Researcher: The target is large ribosomal subunit protein bL9 from Candidatus Doudnabacteria.

Target sequence: MKVILTKDVAGMGRAGDIKEVSDGHARNFLIPKHLALPATTDVLARVQKEEKEHQEKVKRLQEQAGTLKSKIENKTFIITVKDSGVHKLYSAIHEDQIAQEISKKIDLSIAPIQVIIKQAINTLGIHDAEIKLTDSIHATVKIEVKKQN

Starting minibinder sequence: SRERARRRFDEAAELLRAWIRERPDDADARAVLELIRRAKARGWDEGDAAEARRIIRESDTPALSLLAVGTHRYAQGDPQWMTILFVAAEQIEQ

Modeller: All structures and binding effects discussed here are predictions, not measurements.

Researcher: What does P62T do in the binder's fourth helix?

Modeller: The mutant is predicted to bind worse. Pro62 rests against the target's Thr6, His34 and Leu37, and with threonine no reliable binding arrangement emerges. A polar, beta-branched side chain may fit this spot poorly.

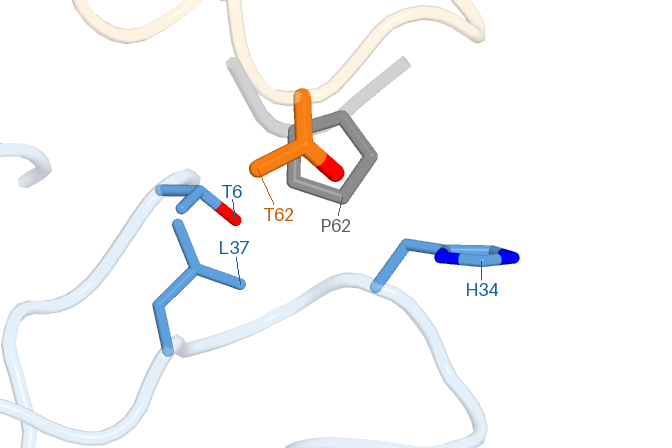
P62T, with the old side chain in gray, the new one in orange, and target Thr6, His34 and Leu37 in blue. These views use one predicted model apiece and draw its polar contacts as dashes; only those that persist from model to model count as bonds in the text.

Researcher: How about I56D, in helix 3?

Modeller: It is strongly disfavored by the calculation. Ile56 makes a backbone hydrogen bond to target Lys7, whereas the mutant cannot be placed with confidence. Aspartate has the same backbone atoms, so the likely problem is that its charge disturbs the local structure presenting them.

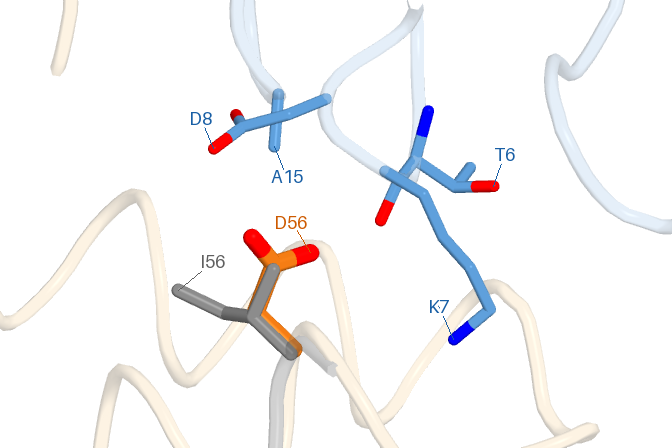
I56D overlaid on the parent's pose, with target Thr6, Lys7, Asp8 and Ala15.

Researcher: What happens with R73H in helix 4?

Modeller: Predicted affinity decreases. Arg73 forms a salt bridge with target Asp17, hydrogen-bonds to the backbone of Ala15 and lies against Gly16. Histidine only grazes Ala15, presumably lacking the reach and charge to do more.

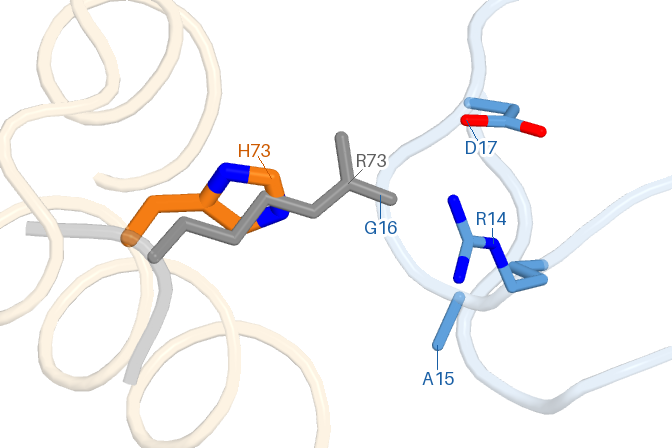
R73H beside target Arg14, Ala15, Gly16 and Asp17.

Researcher: And the charge reversal E90K, in helix 5?

Modeller: Predicted binding is about the same, so the parent sequence stays. Glu90's salt bridge with target Arg46 gives way to a positive charge near that arginine. That looks costly, and the contacts do not explain why it is tolerated.

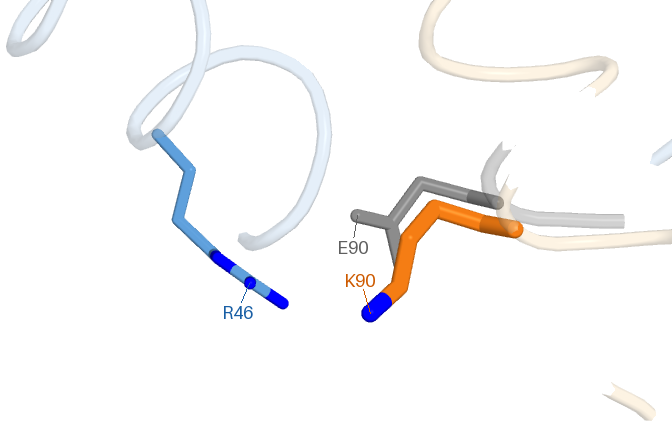
E90K next to target Arg46.

Researcher: What does Q91N do in the same helix?

Modeller: This mutant outperforms in silico and becomes the parent sequence. Both glutamine and asparagine lie against target Leu37. Asparagine keeps the amide on a chain one methylene shorter, which may fit more neatly, though the unchanged contact offers no clear reason.

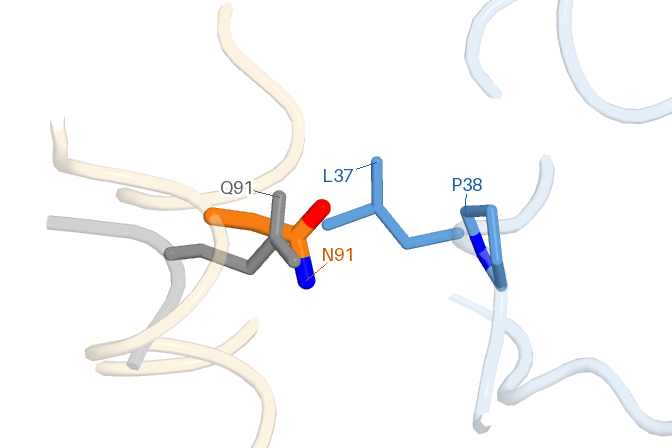
Q91N with target Leu37 and Pro38.

Researcher: With Asn91 in place, how does P62A fare in helix 4?

Modeller: The calculation has no real preference, and Pro62 is kept. Alanine preserves the contacts with target Thr6, His34 and Leu37, while binder Arg73 no longer sits near the like-charged target Arg14. Alongside the threonine result, on an earlier parent, this suggests that a compact nonpolar residue matters more than the proline ring itself.

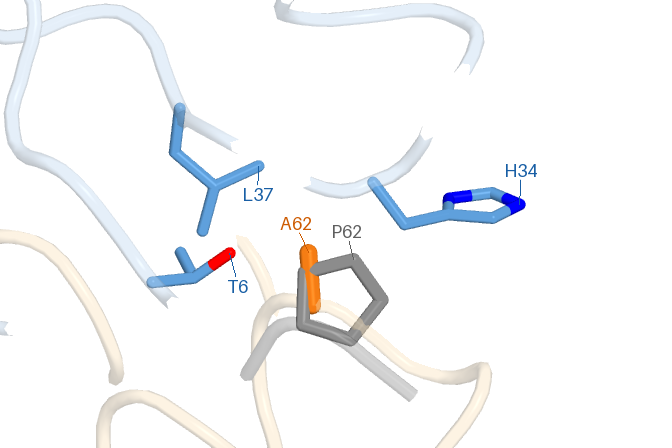
P62A against target Thr6, His34 and Leu37.

Researcher: What about I84V, in helix 5?

Modeller: It underperforms in silico. Ile84 touches target Ile4 and Gly16, but valine reaches only Ile4, so the missing carbon probably leaves that surface less well covered. Elsewhere, binder Glu90 loses contact with target Val43, and binder Arg73 again ends up clear of target Arg14.

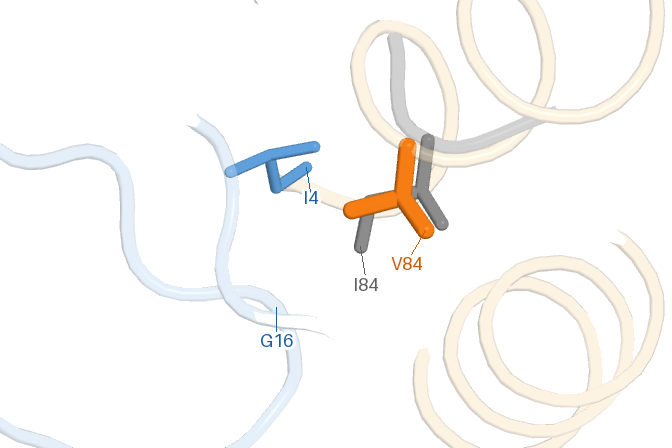
I84V near target Ile4 and Gly16.

Researcher: How does N91M, further along that helix, compare?

Modeller: Predicted affinity decreases sharply. Asn91 sits against target Leu37, while methionine yields no dependable model of the complex. A hydrophobic partner for leucine sounds reasonable, but both longer side chains tried here trail asparagine, suggesting that a short polar one suits the position.

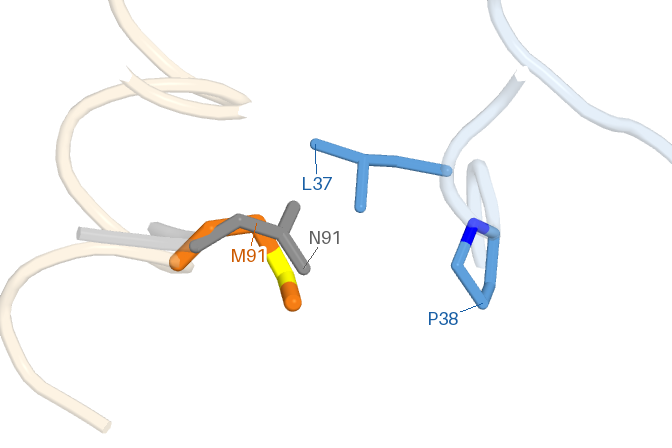
N91M alongside target Leu37 and Pro38.

Researcher: What is the effect of L66N in helix 4?

Modeller: The mutant is predicted to bind far worse. Leu66 covers target Ile4, Thr6 and Leu37, and with asparagine the binder's placement becomes uncertain. This patch is largely nonpolar, so an amide would probably shed water without finding enough hydrogen bonds in return.

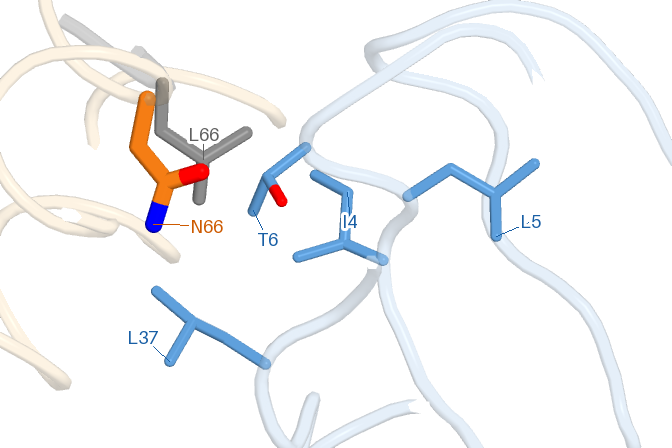
L66N superimposed on the parent's pose, with target Ile4, Leu5, Thr6 and Leu37.

Researcher: And M82Y, in helix 5?

Modeller: Predicted affinity increases, and Tyr82 joins Asn91 in the parent sequence. Before the mutation, Met82 leans on target Glu51. Tyrosine lies against target Val47 and hydrogen-bonds to Glu50, so a ring with a hydroxyl seems well matched to this mixed surface. Binder Thr83 and Phe86 also pick up contacts with target Val47 and Val43, respectively, although binder Val87 loses touch with target Ile4.

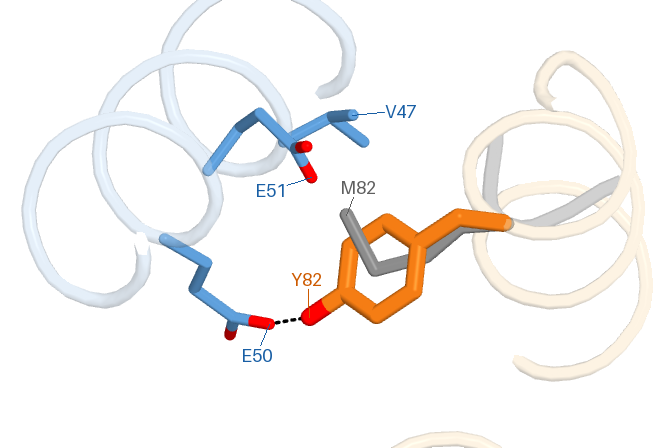
M82Y with target Val47, Glu50 and Glu51.

Researcher: What does F86K do, one helical turn along?

Modeller: It is disfavored by the calculation. Phe86 spreads across Val43, Arg46 and Val47 on the target's helix. Lysine retains only the Val47 packing and brings positive charge close to Arg46. Reduced nonpolar coverage and repulsion could both contribute.

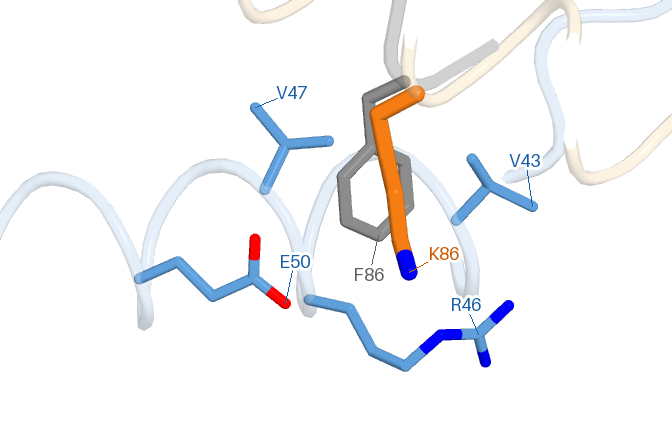
F86K facing target Val43, Arg46, Val47 and Glu50.

Researcher: How does R57Y fare in helix 3?

Modeller: Predicted affinity is essentially unchanged, so Arg57 stays. Arginine just brushes target Lys7, whereas tyrosine rests on target Asp8 and hydrogen-bonds to it. The new bond may merely replace one that the aspartate would make with water.

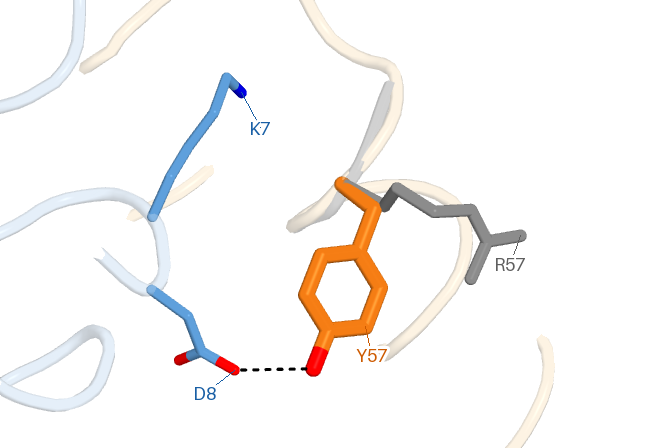
R57Y beside target Lys7 and Asp8.

Researcher: What about S65K, in helix 4?

Modeller: It underperforms by a wide margin in silico. Ser65 tucks against target Thr6, and the lysine mutant has no trustworthy bound structure. There is probably too little room for a long, charged side chain where the proteins approach so closely.

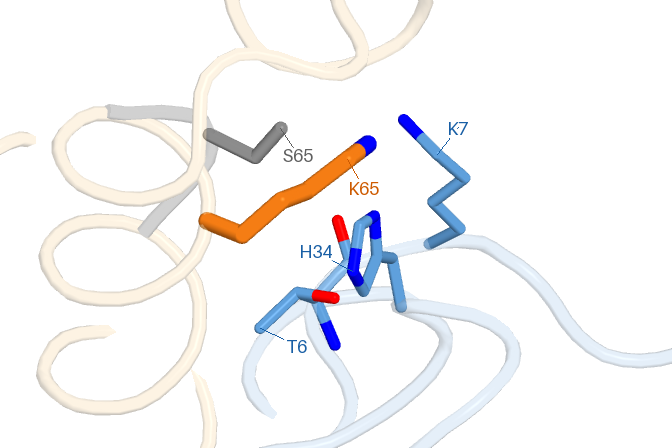
S65K overlaid on the parent's pose, with target Thr6, Lys7 and His34.

Researcher: What does I56D in helix 3 do now that the parent sequence carries Tyr82 and Asn91?

Modeller: Once more, it is predicted to bind far worse. The parent still has the backbone hydrogen bond from Ile56 to target Lys7, and the mutant again lacks a convincing binding mode. The mutations in helix 5 do not compensate for aspartate here.

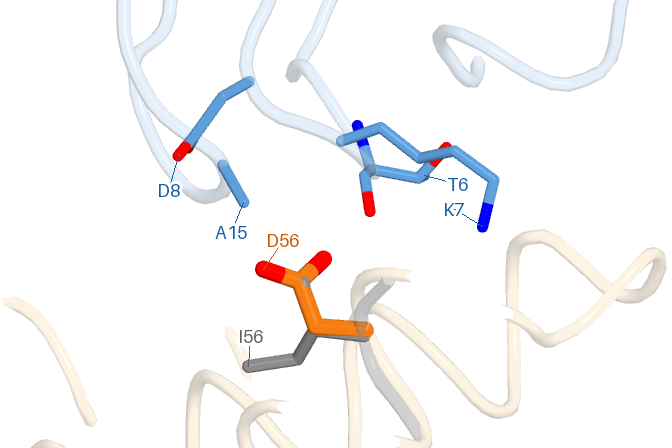
I56D placed on the parent's pose, near target Thr6, Lys7, Asp8 and Ala15.

Researcher: And A63E, in helix 4?

Modeller: This mutation is favored by the calculation and enters the parent sequence. Alanine hardly reaches target Leu37, while glutamate settles against it, plausibly through its methylene groups. Binder Val87 also gains contact with target Ala39, and binder Asn91 gains a hydrogen bond to the backbone of target Pro38. Some of the benefit may therefore come from how helix 5 is seated.

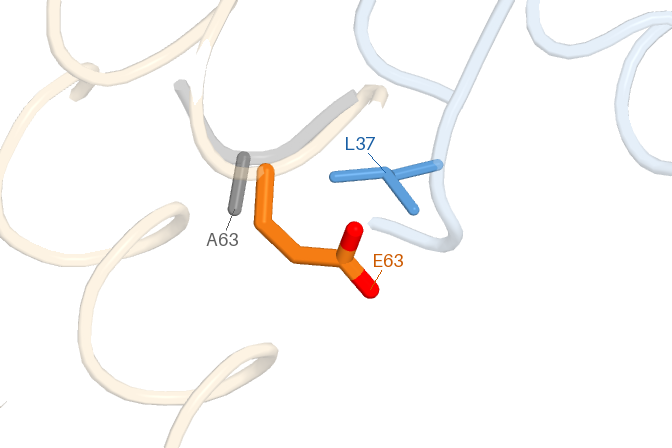
A63E next to target Leu37.

Researcher: What happens with E63P at that same position?

Modeller: Predicted affinity decreases, and Glu63 remains. Proline still contacts target Leu37, but binder Val87 loses target Ala39, and binder Asn91 loses its bond to target Pro38. Touching Leu37 is apparently not enough, and proline's constrained backbone may alter how the neighboring helix meets the target.

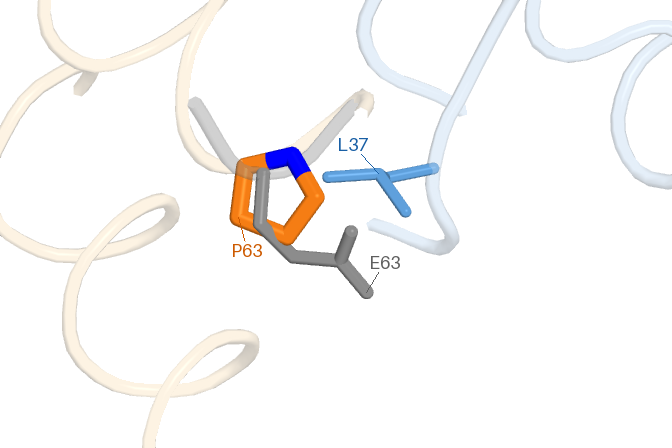
E63P with target Leu37.

Researcher: How does R4Q, in helix 1, compare?

Modeller: The mutant is about level with the parent sequence in silico, so Arg4 is retained. Arginine forms a salt bridge with target Glu51 and lies against His54. Glutamine gives up the bridge but keeps the His54 contact and adds a hydrogen bond to it, which may be an even trade.

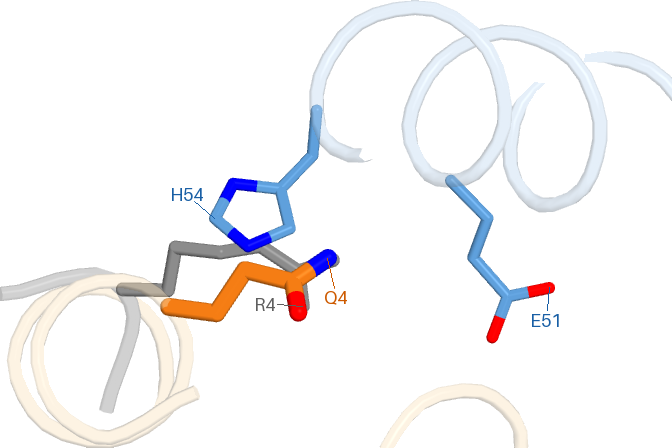
R4Q near target Glu51 and His54.

Researcher: Which design comes out best overall?

Modeller: The one carrying Q91N, M82Y and A63E. It is predicted to bind far better than the starting design, and its interface is modelled with confidence.

Final sequence: SRERARRRFDEAAELLRAWIRERPDDADARAVLELIRRAKARGWDEGDAAEARRIIRESDTPELSLLAVGTHRYAQGDPQWYTILFVAAENIEQ

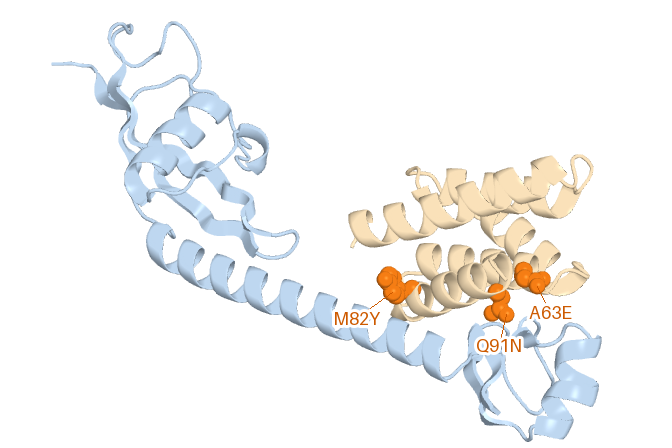
The whole final complex, with the target in pale blue, the binder in pale orange, and the side chains from A63E, M82Y and Q91N as orange spheres.

Researcher: So what does this target want from a binder?

Modeller: The predictions favor an interface carried mainly by binder helices 4 and 5. Around target Ile4, Thr6 and Leu37, they prefer proline or alanine at binder position 62, glutamate at 63, a small residue at 65 and hydrophobic leucine at 66. Binder Arg73 supplies the length and charge to reach target Asp17 and the Ala15 backbone, while Ile56 in helix 3 lends its backbone to target Lys7.

In binder helix 5, they favor aromatic Tyr82 and Phe86 against the target helix around Val47, with the tyrosine hydrogen-bonding to target Glu50. They also prefer isoleucine over valine at binder position 84, and a short amide at 91 beside target Leu37 and Pro38. Binder positions 4, 57 and 90 tolerate the mutations tried, even where a salt bridge is lost.

The calculations most strongly disfavor aspartate at binder position 56, lysine at 65, asparagine at 66 and methionine at 91. They also argue against threonine at 62, proline at 63, histidine at 73 and lysine at 86.